The target was the plasmid replication, integration and excision activator from Microbacteriaceae, possibly a single domain of it: MPVKKTGLPVISETYFGGPAYAVGEVEQLMEFENGQAVKQQHDPRTNKPMWTVRVFDADPEAPKGQGEVTVKIVSATHPTLPPELPGLPFRPVIFDDLVVVPYVKEGAGRPRVAYSLRAGGIRPAIVKKAGDS

The starting design was an 83-residue minibinder with two helices: SEEELEEMEAELRRQEEIMDEMNADIKRNKARLRELKAQEDDGDNREEIRRLKRLLYRQFRNLLREYKKYQRDLERYRRARAQ

Modelled complex:
Amino acid sequence: MPVKKTGLPVISETYFGGPAYAVGEVEQLMEFENGQAVKQQHDPRTNKPMWTVRVFDADPEAPKGQGEVTVKIVSATHPTLPPELPGLPFRPVIFDDLVVVPYVKEGAGRPRVAYSLRAGGIRPAIVKKAGDS
Amino acid sequence: SEEELEEMEAELRRQEEIMDEMNADIKRNKARLRELKAQEDDGDNREEIRRLKRLLYRQFRNLLREYKKYQRDLERYRRARAQ
């Protein structure tokens, strides 16, 4: 049976072992042609623009695809990240409608299965601040 | 005991200082990366950009690891103080 293109739905907190920790900014997911960025990619199902954000797992000890993960976000508007935690470069987030999409990754060795992450939204996670009084 | 609580408090402050230093290093490397990206694109510049991105990745992971350890130690302290 063919693998569904819509991917496997997962709960964000379960997949990341808690909130995901975003670093940096949300960027447009660009389509490249001849080495040049030409257009922002759009989700073919909804025709909404696509964005990316880099995140880390809540538990850096968890066995995942090596810590930093890029999540694609399908959103009509530029997604908003919460502010950084005080004194830290991390923005705790939860993804809405998160799906895991398997694909075959070509490499120097034999092909391997890799996983792409796509979400329908992003929102702030509630975490306790360091030194909360 | 009161002595144990004071020791826990001292360790928490030390951990906070360490995380502040790690974040300061991250900020410096982020600024350097921005400077490199603003320069002309050549082979040496691209290699240094790749190196700096890998370094920042490791620094983010290390800082997050320290932060999660700090959260666990802080929770332990709060439970001990409540007794």

The binder's second helix made most of the contacts. Its Tyr57, Phe60, Leu63, Leu64 and Tyr67 covered a largely hydrophobic target surface formed by strand residues Tyr21 and Phe56 and loop residues Val23, Leu85, Leu88, Pro89 and Phe90. The first helix reached the same site through Asn23. All structures and binding effects described here were computed by a prediction model, and none was measured in a laboratory.

## Variant 1: positions 23 and 30

The binder received glutamate in place of Asn23 and leucine in place of Lys30. Asn23 had hydrogen-bonded to the target's Gly87 backbone and rested on its Leu88, while Lys30 only grazed its Glu84. Here the mutations lowered predicted binding sharply. The variant could not be placed reliably. Glutamate lacks asparagine's hydrogen-bond donor, which may have mattered.

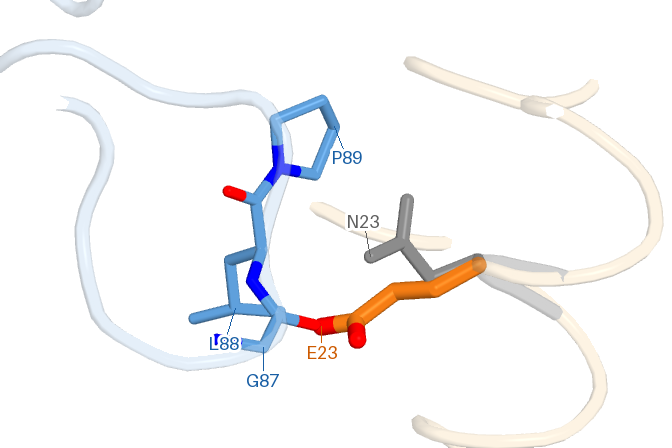
Glutamate in place of Asn23, overlaid on the earlier pose near target Gly87, Leu88 and Pro89, with the old side chain gray, the new one orange and target residues blue. Dashes in these pictures mark polar contacts in a single prediction; the text counts only contacts that most of the models share.

## Variant 2: positions 60 and 64

This variant had valine in place of Phe60 and methionine in place of Leu64. Phe60 had contacted target Val23, Phe56, Pro89 and Phe90, and Leu64 target Tyr21 and Phe90. What the pair did, basically, was greatly reduce predicted binding. Methionine added target Phe56, but valine lost Val23 and Pro89, probably being too small to span the patch.

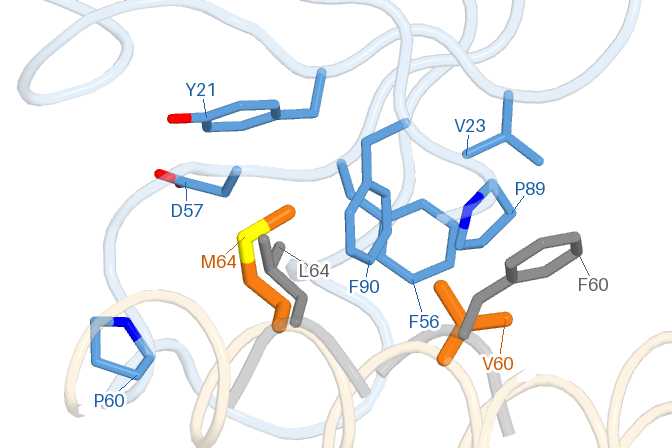
Valine in place of Phe60 and methionine in place of Leu64, near target Tyr21, Val23, Phe56 and Phe90.

## Variant 3: positions 26 and 61

Next came methionine in place of Ile26, which brushed target Pro89, and asparagine in place of Arg61, which lay on target Phe56 and hydrogen-bonded to its Pro60 backbone. Predicted binding afterwards was much reduced. Asparagine kept Phe56 without the hydrogen bond, methionine still only brushed Pro89, and binder Asn23 left target Leu88. Losing a long, positive side chain at 61 may have contributed.

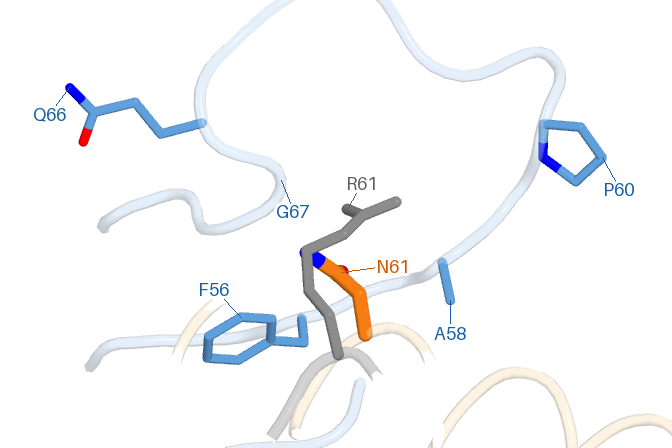
Asparagine in place of Arg61, near target Phe56, Pro60 and Gln66.

## Variant 4: positions 26 and 78

Alanine went in place of both Ile26, at the edge of target Pro89, and Arg78, close to the like-charged target Lys128. Here the mutations cut predicted binding severely. No dependable pose emerged. The old contacts did not explain this, since one was marginal and the other looked unfavorable.

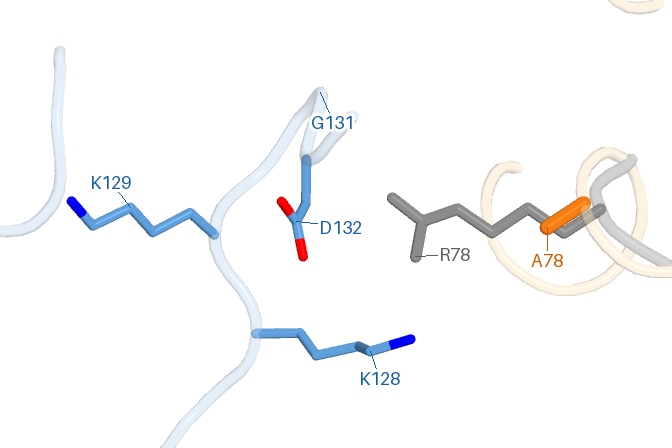
Alanine in place of Arg78, overlaid on the earlier pose near target Lys128 and Lys129.

## Variant 5: positions 60 and 78

This variant put alanine in place of Phe60, central to the hydrophobic patch, and aspartate in place of Arg78, near target Lys128. The effect, basically, was to reduce predicted binding drastically. The model found no convincing arrangement. Removing the ring probably left a gap over target Val23 and Phe56, though the charge reversal could also have contributed.

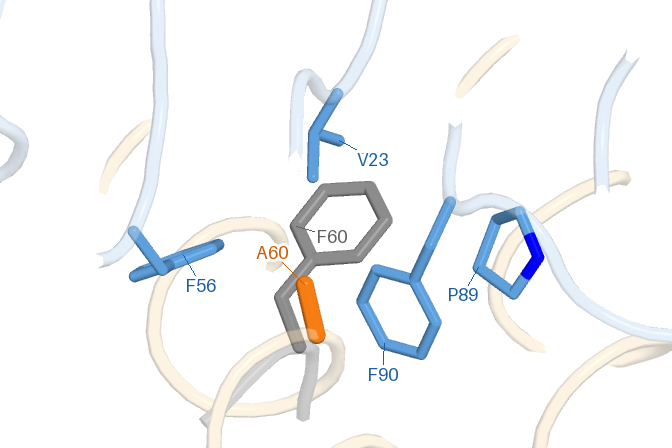
Alanine in place of Phe60, with target Val23, Phe56, Pro89 and Phe90.

## Variant 6: positions 63 and 68

The mutations were isoleucine in place of Leu63, which sat against target Leu88, Pro89 and Phe90, and phenylalanine in place of Lys68, which hydrogen-bonded to target Tyr21. Modelled binding after these changes was far weaker. The new ring met target Tyr21, Ala58 and Pro60, but isoleucine and binder Phe60 both lost target Phe90. Isoleucine's branching near the backbone may have fitted this loop poorly.

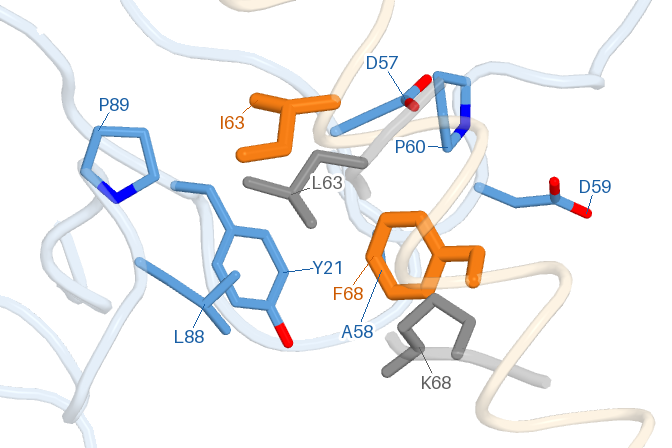
Isoleucine in place of Leu63 and phenylalanine in place of Lys68, near target Tyr21, Pro60, Leu88 and Pro89.

## Variant 7: positions 60 and 63

Tyrosine went in place of Phe60 and glycine in place of Leu63, two residues that shared target Pro89 and Phe90. Here the pair lowered predicted binding steeply. Tyrosine hydrogen-bonded to target Glu68 but left Pro89, while glycine hardly reached Leu88 or Phe90. Glycine offers no side chain for packing and destabilizes helices, so it may have masked any benefit from tyrosine.

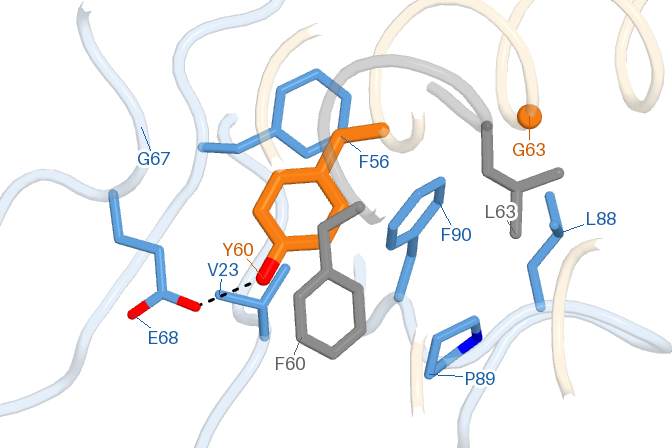
Tyrosine in place of Phe60 and glycine in place of Leu63, near target Phe56, Glu68, Leu88 and Phe90.

## Variant 8: positions 61 and 65

Lysine went in place of both Arg61, which touched target Phe56 and the Pro60 backbone, and Arg65, which formed a salt bridge with target Glu61. What this did, basically, was leave predicted binding about as it was. Lys61 stayed on target Phe56 and Lys65 leaned on target Pro60. The lost hydrogen bond and salt bridge were apparently dispensable with length and charge preserved.

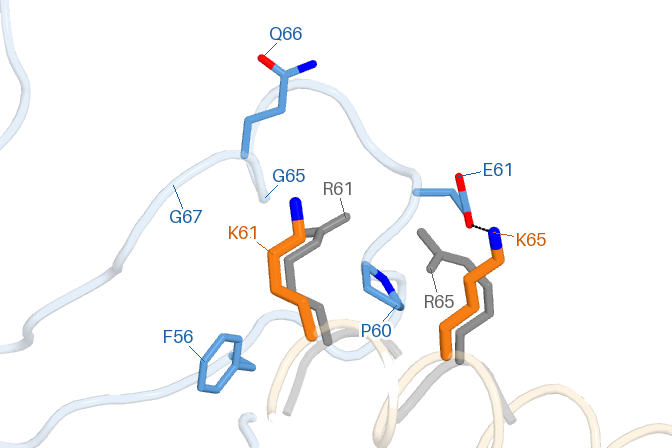
Lysines in place of Arg61 and Arg65, near target Phe56, Pro60 and Glu61.

## Variant 9: positions 30 and 64

The binder received glutamate in place of Lys30, which skimmed target Glu84, and phenylalanine in place of Leu64, which touched target Tyr21 and Phe90. Predicted binding afterwards was improved, and this variant replaced the starting design as the current lead.

Phe64 kept both contacts and added target Phe56 and Asp57, plausibly filling this aromatic area more fully. Glu30 sat near the like-charged target Glu84, but binder Lys27 and Lys37 gained salt bridges to target Glu84 and Glu27 respectively, and binder Ile26 settled on target Pro89. Binder Lys68 lost its hydrogen bond. Neither mutation could be credited alone.

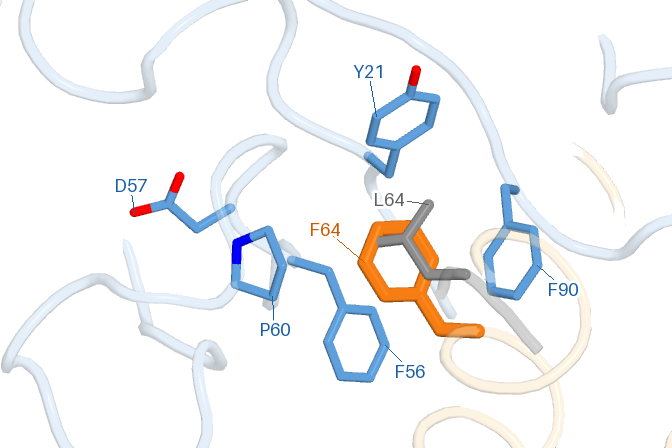
Phenylalanine in place of Leu64, among target Tyr21, Phe56, Asp57 and Phe90.

## Variant 10: positions 23 and 27

The current lead was given phenylalanine in place of Asn23, the partner of the target's Gly87 backbone, and leucine in place of Lys27, which paired with target Glu84. Here the mutations lowered predicted binding heavily. The ring lay on target Gly87, Leu88 and Pro89, while leucine made no lasting contact. Extra hydrophobic packing apparently could not replace the two polar links.

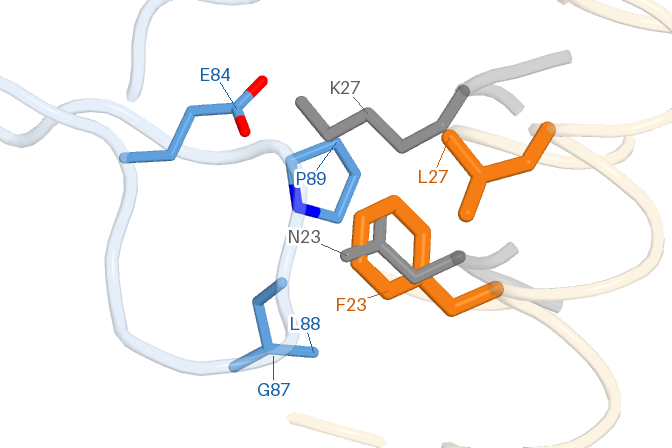
Phenylalanine in place of Asn23 and leucine in place of Lys27, near target Glu84, Gly87, Leu88 and Pro89.

## Variant 11: positions 67 and 74

This variant had methionine in place of Tyr67, which covered target Leu85, Leu88 and Phe90, and alanine in place of Leu74, which touched target Ala130. The effect, basically, was a large drop in predicted binding. Alanine still reached Ala130, and methionine traded target Leu85 for Tyr21. A broad ring may suit this loop better than a flexible chain.

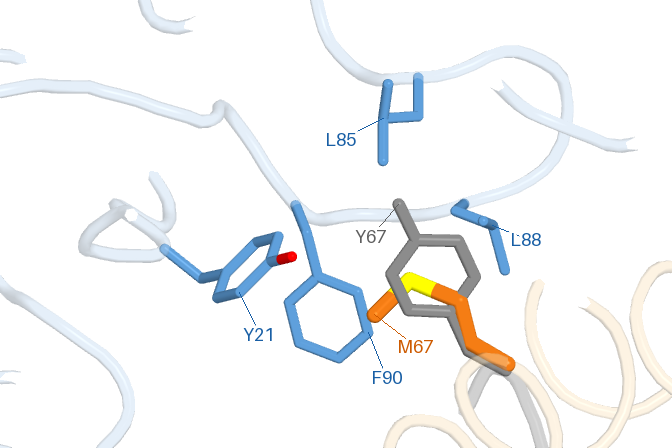
Methionine in place of Tyr67, with the old binder overlaid on the new pose, near target Tyr21, Leu85, Leu88 and Phe90.

## Variant 12: positions 46 and 63

Phenylalanine went in place of both Arg46, which grazed target Gln36, and Leu63, which rested on target Leu88, Pro89 and Phe90. Modelled binding after the pair was reduced. Phe46 made no persistent contact. Phe63 kept leucine's partners, but binder Asn23 lost target Leu88 and binder Tyr67 lost target Leu85, suggesting that the larger ring crowded its neighbors.

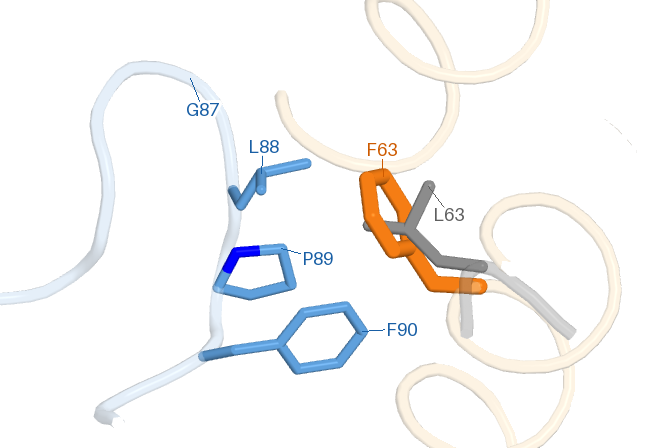
Phenylalanine in place of Leu63, against target Leu88, Pro89 and Phe90.

## Variant 13: positions 57 and 75

The mutations were methionine in place of Tyr57, which now lay on target Val23 and Arg54, and asparagine in place of Glu75, which had no regular target partner. Here they raised predicted binding, and the variant became the current lead. Met57 kept both contacts and added target Glu68, while Asn75 stayed clear of the target. Methionine's flexibility may have suited this partly polar edge, though an indirect effect of Asn75 remained possible.

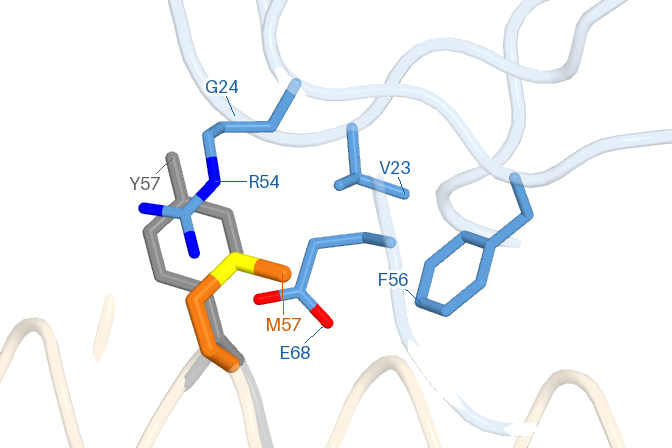
Methionine in place of Tyr57, near target Val23, Arg54 and Glu68.

## Variant 14: positions 27 and 60

The current lead received histidine in place of Lys27, salt-bridged to target Glu84, and leucine in place of Phe60, which contacted target Val23, Phe56 and Pro89. What the pair did, basically, was reduce predicted binding. Leucine kept those partners, but the shorter, mostly neutral histidine lost Glu84. Binder Ile26 also left target Pro89, and binder Lys37 lost target Glu25, so the first helix may have loosened.

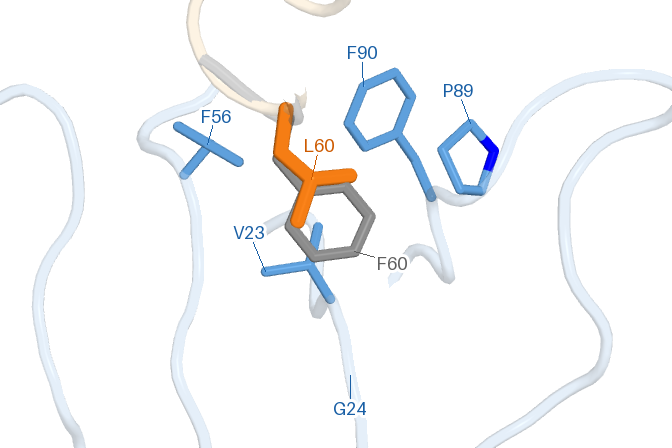
Leucine in place of Phe60, near target Val23, Phe56 and Pro89.

## Variant 15: positions 53 and 60

This variant combined glutamate in place of Lys53, which paired with target Glu27, with leucine in place of Phe60 on the hydrophobic patch. Predicted binding afterwards was lower. Glutamate lost the salt bridge, as expected opposite another acid. Leucine again held its partners while binder Ile26 and Lys37 lost the same contacts as in variant 14, hinting that the smaller residue at 60 contributed both times.

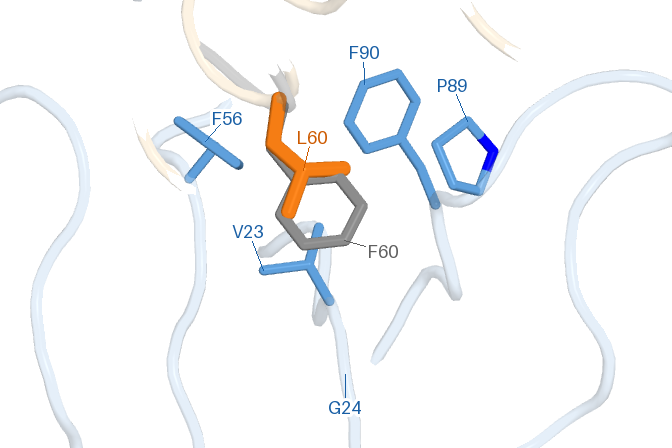
Leucine in place of Phe60, with target Val23, Phe56, Pro89 and Phe90.

## Variant 16: positions 26 and 53

Arginine went in place of Ile26, which rested on target Pro89, and serine in place of Lys53, the partner of target Glu27. Here the mutations lowered predicted binding greatly. Arginine still touched Pro89, but serine made no stable contact and binder Lys27 separated from target Glu84. Losing both salt bridges was a likely cause.

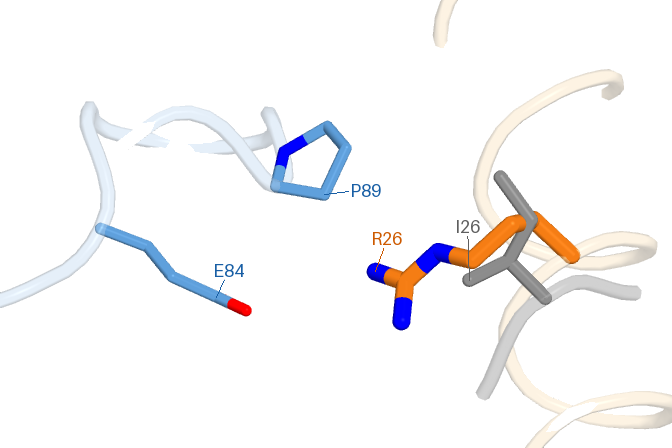
Arginine in place of Ile26, near target Glu84 and Pro89.

## The resulting design

Variant 13 was the best overall, with a confidently modelled interface and much better predicted binding than the start. It carried glutamate in place of Lys30, methionine in place of Tyr57, phenylalanine in place of Leu64 and asparagine in place of Glu75.

Its sequence was: SEEELEEMEAELRRQEEIMDEMNADIKRNEARLRELKAQEDDGDNREEIRRLKRLLMRQFRNLFREYKKYQRDLNRYRRARAQ

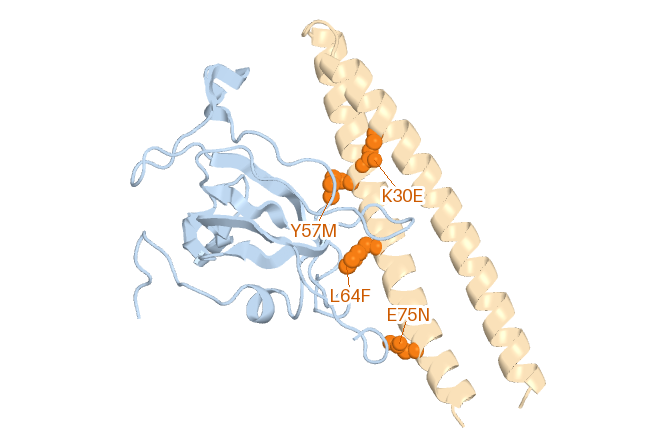
The whole final complex, with the target pale blue, the binder pale orange and side chains that differ from the start as orange spheres.

## What the target wanted

Because mutations came in pairs, single-position preferences were inferences. The predictions favored a hydrophobic face on the binder's second helix: phenylalanines at 60 and 64 around target Phe56, leucine at 63 and tyrosine at 67 against the target's Leu88 to Phe90 loop, and methionine at 57 beside target Val23.

Around that face, they favored binder Asn23 for the target's Gly87 backbone, Ile26 against target Pro89, and lysines at 27, 37 and 53 facing target Glu84, Glu25 and Glu27. Arginine or lysine served at binder positions 61 and 65. The changes to avoid, by these predictions, were shrinking Phe60, reshaping Leu63, removing the ring at 67, and giving up Asn23 or the lysines at 27 and 53.